How can a nanobody grip a surface that is greasy, aromatic and charged all at once? That is the problem posed by this target, a DUF4258 domain-containing protein from Archaea. The binder is a nanobody, which reaches its target mostly through three loops, CDR1, CDR2 and CDR3. Structures and outcomes alike are computed: every verdict on binding comes from a predicted interface, and nothing here has been measured.

Target sequence: MDINDIKEKIQINDYEISLHALEKSFERKIWKDDIEHAIMNGEIIEDYKDDKPYPSCLICGKTRDMQPIHIVCTYPPIVRIITIYFPDKDKWIDYKIRIK

Starting nanobody, the first running best: EVQLVESGGGLVQTGGSLRLSCTASGSMSSFYNLGWYRQVPGTQYELVAGINMFGETSYEDSVKGRFTISRDNAKNTLYLQMNSLKPEDTGMYYCAGKLLEPYEESWGQGTQVTVSS

Computed backbone of the complex, before any changes:
Amino acid sequence: MDINDIKEKIQINDYEISLHALEKSFERKIWKDDIEHAIMNGEIIEDYKDDKPYPSCLICGKTRDMQPIHIVCTYPPIVRIITIYFPDKDKWIDYKIRIK
Amino acid sequence: EVQLVESGGGLVQTGGSLRLSCTASGSMSSFYNLGWYRQVPGTQYELVAGINMFGETSYEDSVKGRFTISRDNAKNTLYLQMNSLKPEDTGMYYCAGKLLEPYEESWGQGTQVTVSS
């Protein structure tokens, strides 16, 4: 699975946003268009093949305002946005590589 | 750092029951998913049962119908009810899960379950 499989679902509006992700996006003023922009122009930076019940991934992209953002979602057939956050620069090199 | 602490392990005879508990130092709502894993020495970790924040559960085939995972948000506790225990259920049982922010694993230290014939 690669990000293009996810992008295809985003383009046809065939995805879900979890209540948690929706609440965080509201608190942080991240609009649905920002989420879509970040996925369409982002990249998978971590792959969680063993997540249950469904595999997931971490996408790093940018909002329309060019702010780095992390989005965790599942892969097709059901793309579900699990969580959304602005990465802490102290925990990520270039917002993409986890500092251990 | 959110810590997970297991309890409820012990020695039990075949056919017996145990209830494992797992508490978090923070809120259980900080986790996307939580699960119970077990390991027999010299083997890989095996997911026994899992539950995500949507209430969707999964069980390893050998425990279906015998084990039940549940969470009680008011008590900040994840449970594994284990019934009809068999010697092959013997192992170290771990509570583990994925935090929502940042998205990362957290593991407990484990509790021993020993099922005698």

Residues are numbered sequentially along each chain shown. At the site, the target offers Ile82, Val72, Tyr48 and Tyr85 for packing. Around them stand three positive arginines (Arg28, Arg80, Arg98) and a negative Asp51. Which side chains suit each patch?

## p.Leu100Asp

Problem: Leu100 sits in the binder's CDR3. Does a greasy side chain belong here, or would a negative one serve better on a surface with so many arginines?

Solution: The Asp100 mutant underperforms in silico, and the starting design remains the running best. Leu100 packs against the target's His20 and Thr83, while its backbone hydrogen-bonds to Thr83. Asp100 is not placed reliably, so its own contacts can't be read. The likely reason is that a small charged group is a poor substitute for greasy packing.

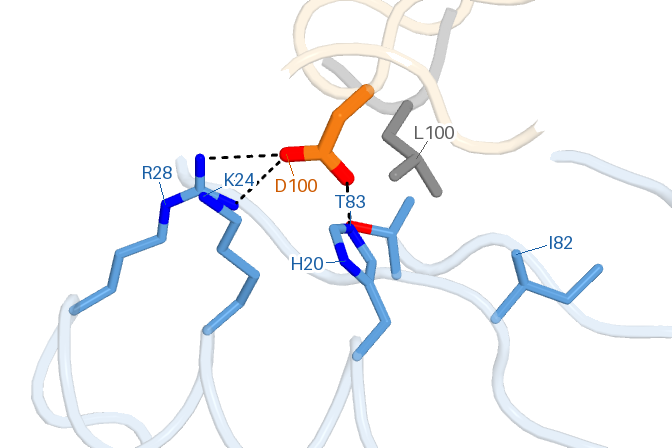
Close-up of p.Leu100Asp with the old side chain in gray, the new one in orange and target residues, including His20 and Thr83, in blue. These views use one predicted model apiece and draw its polar contacts as dashes; the text counts only contacts that most of the models share.

## p.Lys98Trp/p.Pro102Val

Problem: Two CDR3 positions change together. Lys98 gives up a positive charge for a broad aromatic ring, and Pro102 becomes the slightly more flexible Val. Can aromatic surface replace charge?

Solution: This mutant underperforms in silico and is set aside. In the running best, Lys98 forms a salt bridge with the target's Asp51, whereas Pro102 only grazes Tyr85 and Arg98. Neither new side chain settles into a dependable position. Trp is neutral and cannot restore the salt bridge, which may explain the drop, though the pair was never separated.

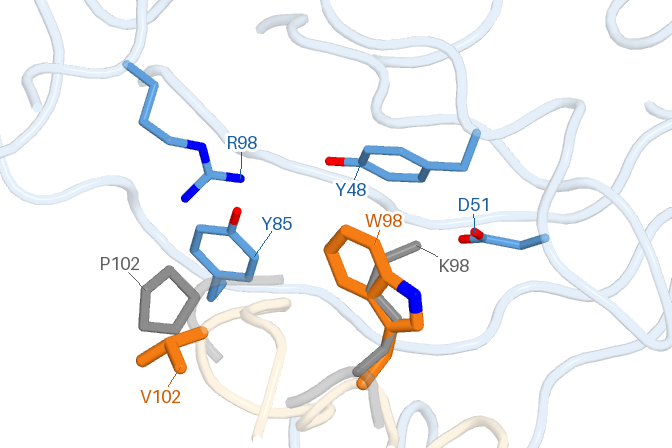
Close-up of p.Lys98Trp/p.Pro102Val with the target's Tyr48, Asp51, Tyr85 and Arg98.

## p.Met53Glu/p.Ser58Ala

Problem: In CDR2, Met53 becomes the negative Glu, while Ser58 is trimmed to Ala. Might a charge at position 53 find a partner on this basic surface?

Solution: The double mutant underperforms in silico, so the running best is unchanged. Met53 packs against the target's His20, and Ser58 makes only slight contact with Lys52. The model is unsure where Glu53 and Ala58 go. Losing a greasy side chain at 53 is the likelier cost, but the two swaps came together and neither can be blamed alone.

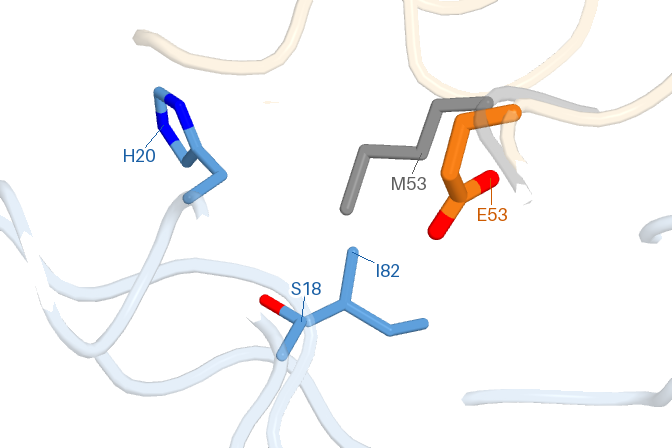
Close-up of p.Met53Glu with the target's Ser18, His20 and Ile82.

## p.Glu101Ala

Problem: Glu101 lies in the middle of CDR3. What happens when its long, charged side chain is cut back to a single methyl group?

Solution: The Ala101 mutant underperforms in silico and is not carried forward. Glu101 does two jobs in the running best: it forms a salt bridge with the target's Arg28 and packs against Tyr85. The model finds no trustworthy placement for Ala101. Since this swap stands alone, the loss belongs to it, presumably because Ala has neither the charge nor the reach.

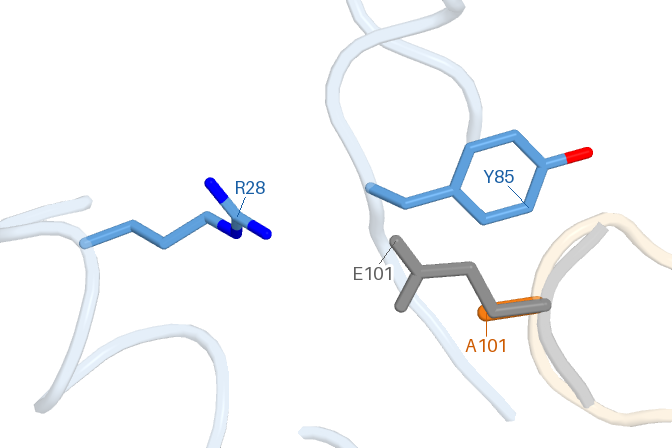
Close-up of p.Glu101Ala with the target's Arg28 and Tyr85.

## p.Asn33Ser/p.Met53Phe

Problem: Asn33 in CDR1 shrinks to Ser, and Met53 in CDR2 becomes the aromatic Phe. Is a ring at position 53 worth a smaller polar group at 33?

Solution: This mutant outperforms the starting design in silico and becomes the running best. Asn33 had hydrogen-bonded to the backbone of the target's Lys52; Ser33 keeps no lasting contact. Met53 had packed on His20 alone, while Phe53 packs on both Ser18 and His20. The wider aromatic contact may outweigh the lost hydrogen bond, although the swaps were not tested apart.

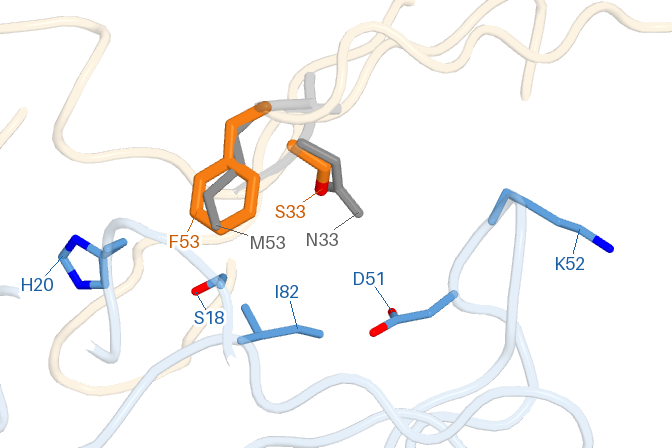
Close-up of p.Asn33Ser/p.Met53Phe with the target's Ser18, His20, Asp51, Lys52 and Ile82.

## p.Phe54Ile/p.Tyr103Phe

Problem: Phe54 in CDR2 loses its ring to become Ile. Tyr103 in CDR3 keeps its ring but loses its hydroxyl. How much do these modest-looking changes matter?

Solution: A great deal: the mutant underperforms in silico by a wide margin, and the running best stays. Phe54 packs on the target's Ser18 and Arg80. Tyr103 packs on Tyr48 and Val72, hydrogen-bonds to Asp51, and uses its backbone to reach Tyr85 and Arg98. Neither replacement is confidently positioned. Phe103 cannot make the side-chain hydrogen bond to Asp51, a plausible part of the loss, but the swaps are not separated.

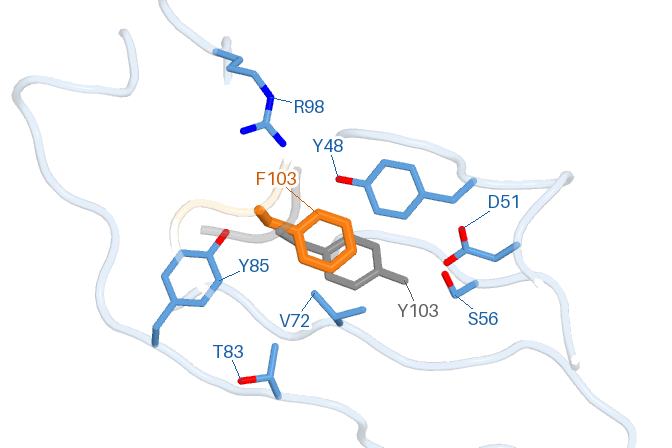
Close-up of p.Tyr103Phe with target residues including Tyr48, Asp51, Val72 and Tyr85.

## p.Asn52Glu/p.Pro102Tyr

Problem: Asn52 in CDR2 gains a negative charge, and Pro102 in CDR3 gives way to a large aromatic Tyr. Can these positions take on more chemistry?

Solution: The pair underperforms in silico by a large step and is dropped. Asn52 only brushes the target's Pro53, while Pro102 packs on Tyr85. Both new side chains are left without a reliable position. The old contacts are too modest to explain so steep a fall, and nothing here shows which swap is responsible.

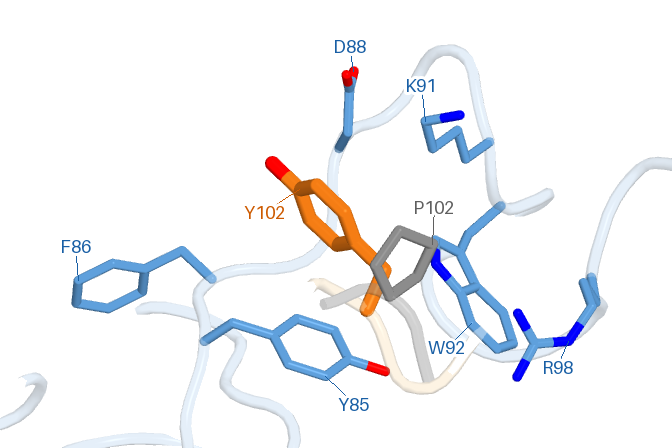
Close-up of p.Pro102Tyr with target residues including Tyr85, Lys91, Trp92 and Arg98.

## p.Phe53Asn/p.Tyr103Asn

Problem: Here two aromatic residues, Phe53 in CDR2 and Tyr103 in CDR3, both become the small, polar Asn. Can polar groups do the work of rings?

Solution: The mutant falls far behind the running best in silico, so that design is kept. Phe53 packs on the target's Ser18 and His20; Tyr103 packs on Tyr48 and Val72 and hydrogen-bonds to Asp51. The model commits to no position for either Asn. Losing two aromatic surfaces at once is a reasonable explanation, with the shares unknown.

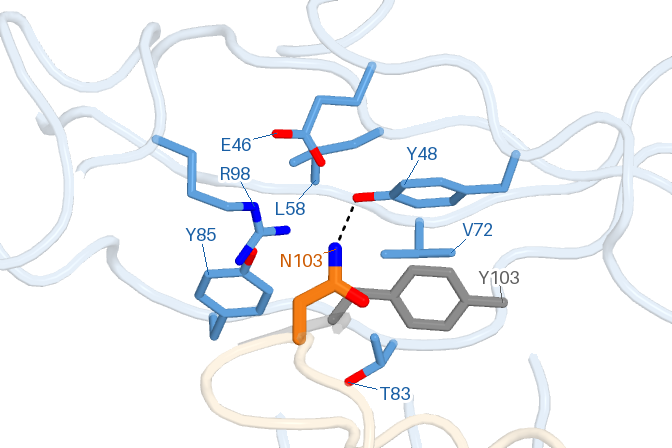
Close-up of p.Tyr103Asn with target residues including Tyr48, Val72, Tyr85 and Arg98.

## p.Phe54Thr/p.Ser58Glu

Problem: Both swaps are in CDR2. Phe54 becomes the small Thr, and Ser58 becomes the negative Glu. Could a new charge make up for a missing ring?

Solution: The mutant underperforms in silico, and the running best holds. Phe54 had packed on the target's Ser18 and Arg80; Thr54 keeps no steady contact. Glu58 merely grazes Lys52, as Ser58 did. Elsewhere, Tyr103 gains packing on Asp51, but Leu47 loses Lys52, and Phe53 loses Ser18 and His20. Thr is probably too small to cover what Phe54 covered, though Glu58 may contribute.

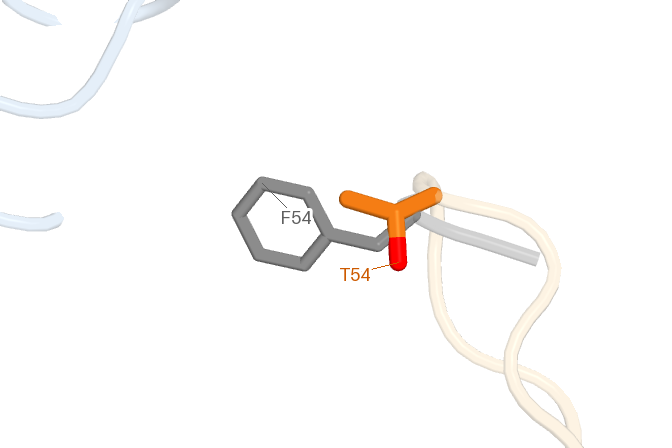
Close-up of p.Phe54Thr, with the old binder laid onto the new pose and no target residue close enough to be drawn.

## p.Phe54Trp/p.Glu104Asp

Problem: Phe54 in CDR2 grows into the larger aromatic Trp, while Glu104 in CDR3 is shortened to Asp with its charge intact. Do size and length matter when the chemistry stays alike?

Solution: The mutant outperforms its predecessor in silico and is the new running best. Trp54 packs on the same target residues as Phe54, Ser18 and Arg80. Asp104 keeps the salt bridge with Arg98 and also packs against it. Trp's larger aromatic surface may help, but the gain belongs to the pair.

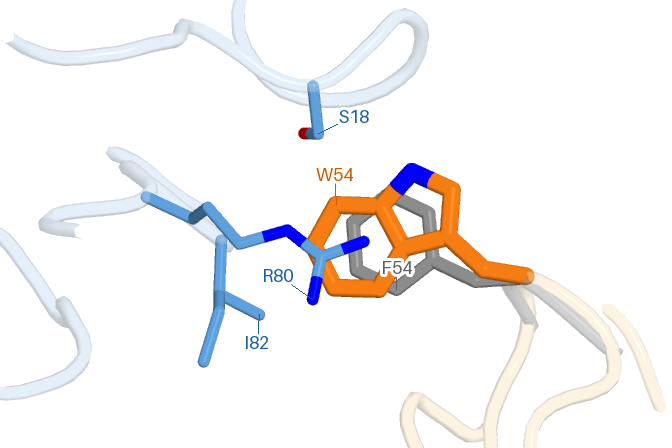
Close-up of p.Phe54Trp with the target's Ser18, Arg80 and Ile82.

## p.Thr57Ile

Problem: Thr57 is near the end of CDR2. What does trading its hydroxyl for a greasier side chain do?

Solution: The Ile57 mutant outperforms the design before it in silico and takes over as the running best. Thr57 had little more than a glancing contact with the target's Pro53, and Ile57 has no steady contact at all. The swap was made alone, so the gain is its own, yet the contacts do not explain it.

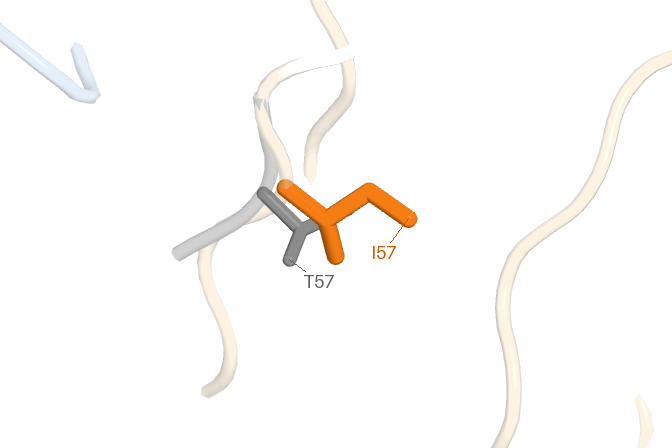
Close-up of p.Thr57Ile, with no target residue close enough to be drawn.

## p.Tyr103Asp

Problem: Tyr103 in CDR3 is changed by itself, from a large aromatic residue to a small, negative Asp. Will a charge be tolerated here?

Solution: This mutant underperforms in silico by a wide margin and goes no further. Tyr103 packs on the target's Tyr48 and Val72, hydrogen-bonds to Asp51, and makes backbone hydrogen bonds to Tyr85 and Arg98. No believable placement emerges for the new residue. One likely reason is that a negative side chain is ill suited to a site beside the target's own negative Asp51.

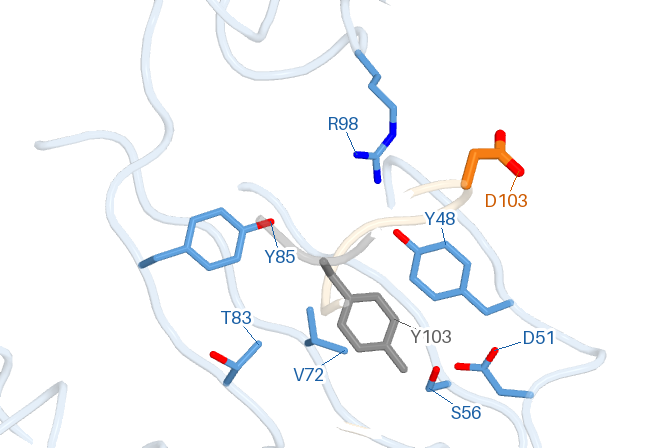
Close-up of p.Tyr103Asp, with the variant laid onto the earlier design's pose, and target residues including Tyr48, Asp51, Val72 and Tyr85.

## p.Phe53Gln/p.Glu56Trp

Problem: Within CDR2, Phe53 becomes the polar Gln, and the negative Glu56 becomes the neutral, aromatic Trp. Can greasy and charged roles be moved around the loop?

Solution: The mutant trails the running best heavily in silico and is rejected. Phe53 now packs on the target's Ser18, His20 and Ile82, and Glu56 forms a salt bridge with Arg80. The model gives neither newcomer a firm position. Gln lacks an aromatic ring and Trp lacks a charge, so each is probably a poor stand-in for the old residue, but their costs cannot be divided.

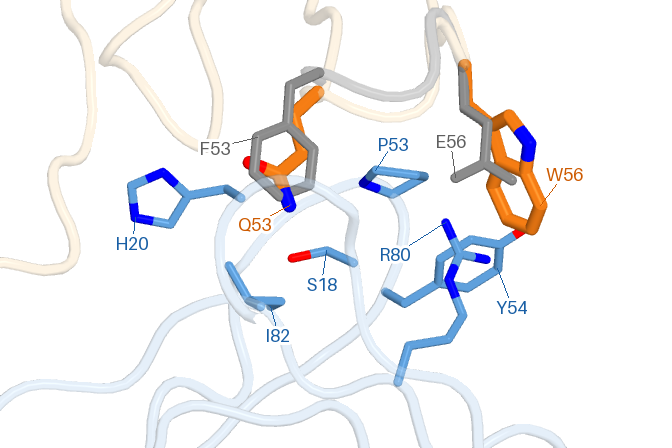
Close-up of p.Phe53Gln/p.Glu56Trp, with the variant laid onto the earlier design's pose, and target residues including Ser18, His20, Arg80 and Ile82.

## p.Tyr103Ile/p.Asp104Gln

Problem: Two neighbors in CDR3 change. Tyr103 becomes the greasy but non-aromatic Ile, and Asp104 becomes the neutral Gln. Is greasiness enough at 103, and polarity enough at 104?

Solution: The double mutant underperforms in silico by a large margin, leaving the running best in place. Tyr103 combines packing on the target's Tyr48 and Val72 with a hydrogen bond to Asp51; Asp104 packs on and forms a salt bridge with Arg98. Neither replacement is modelled with confidence. Ile cannot hydrogen-bond through its side chain and Gln carries no charge, which plausibly hurts both contacts.

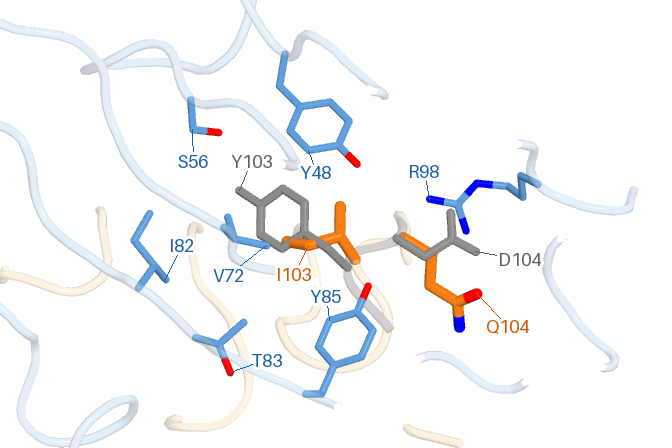
Close-up of p.Tyr103Ile/p.Asp104Gln with target residues including Tyr48, Val72, Tyr85 and Arg98.

## p.Asn52Trp

Problem: Asn52 in CDR2 is replaced by the largest side chain available. Does more surface at this position mean a better interface?

Solution: The Trp52 mutant underperforms in silico by a wide margin, so Asn52 stays. The swap does add contacts: Asn52 packs only on the target's Pro53, while Trp52 packs on Lys52 and Pro53 and hydrogen-bonds to the backbone of Lys52. The price appears next door. Phe53 loses Ser18, and Trp54 trades Ser18 and Arg80 for Pro53. The added bulk probably disturbs its neighbors.

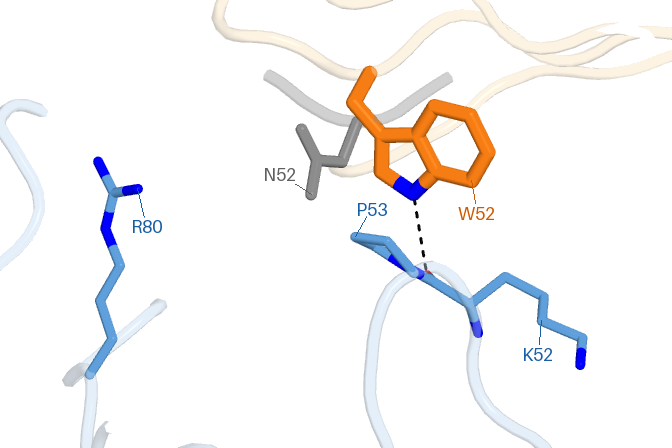
Close-up of p.Asn52Trp with the target's Lys52, Pro53 and Arg80.

## p.Leu100Ser

Problem: Leu100 in CDR3 is now swapped for Ser, which is small and polar but uncharged. Is it enough to avoid a charge at this position?

Solution: The Ser100 mutant underperforms in silico by a wide margin, and Leu100 is retained. Leu100 still packs on the target's His20 and Thr83, with its backbone hydrogen-bonded to Thr83. Where Ser100 would sit remains unclear. Ser offers little greasy surface, the probable reason for the loss.

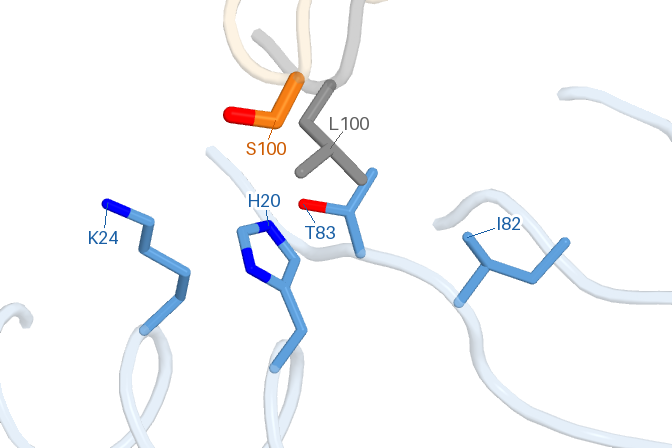
Close-up of p.Leu100Ser with the target's His20, Lys24, Ile82 and Thr83.

## p.Asp104Tyr

Problem: Asp104 in CDR3 gives up its negative charge for a large aromatic ring. Could aromatic surface stand in for a salt bridge?

Solution: The Tyr104 mutant underperforms in silico by a wide margin and is not adopted. Asp104 both packs on the target's Arg98 and forms a salt bridge with it. Tyr104 has no dependable position in the model. Because Tyr is neutral, the lost charge pairing is the likeliest cause.

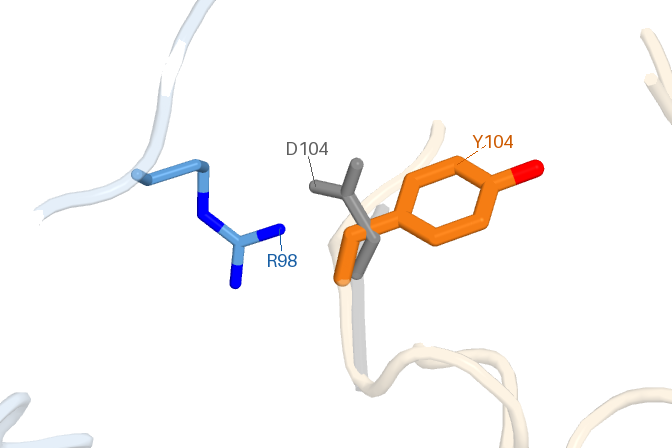
Close-up of p.Asp104Tyr with the target's Arg98.

## The design that remains

The overall best is the p.Thr57Ile mutant, which carries p.Asn33Ser/p.Met53Phe/p.Phe54Trp/p.Thr57Ile/p.Glu104Asp relative to the start. It outperforms the starting design in silico by a wide margin, though its predicted interface is only moderately confident.

Final nanobody: EVQLVESGGGLVQTGGSLRLSCTASGSMSSFYSLGWYRQVPGTQYELVAGINFWGEISYEDSVKGRFTISRDNAKNTLYLQMNSLKPEDTGMYYCAGKLLEPYDESWGQGTQVTVSS

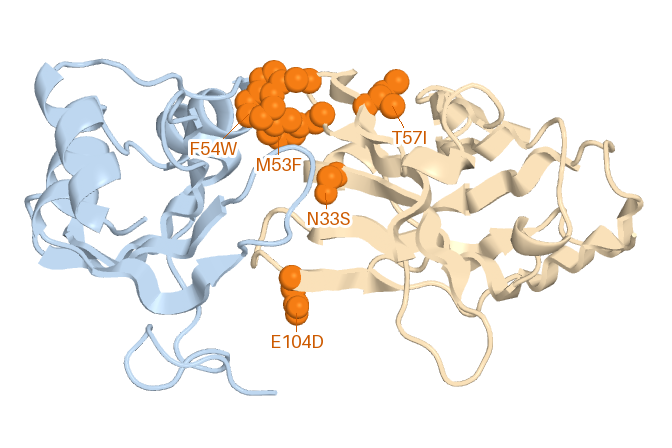
The whole final complex, with the target in pale blue, the binder in pale orange and the side chains that differ from the start as orange spheres.

## What does this target want from a nanobody?

The predictions favor greasy and aromatic side chains for packing, alongside charges that answer the target's own. At binder position 100, Leu suits His20 and Thr83; Asp and Ser each lose ground alone. At 103, the predictions favor Tyr, which combines a ring with a hydrogen bond to Asp51. Asp does badly there by itself, while Phe, Asn and Ile do badly in company.

In CDR2, Phe53 and Trp54 appear in the best design, and the smaller or more polar replacements tried there all lose ground, always alongside another swap. Asn52 is better left modest: Trp adds contacts of its own but costs those of its neighbors.

Charges should stay matched. Glu101 faces Arg28, and removing it alone is harmful in the predictions. Asp104 faces Arg98, where neutral Tyr loses ground alone. Lys98 with Asp51 and Glu56 with Arg80 look equally worth keeping, though both were tested only in pairs.

Avoid small polar residues where packing is needed, neutral residues where a salt bridge stands, and bulk that crowds a working loop. Ile57 is a reminder to stay humble: it helps in the predictions without any steady contact to show why.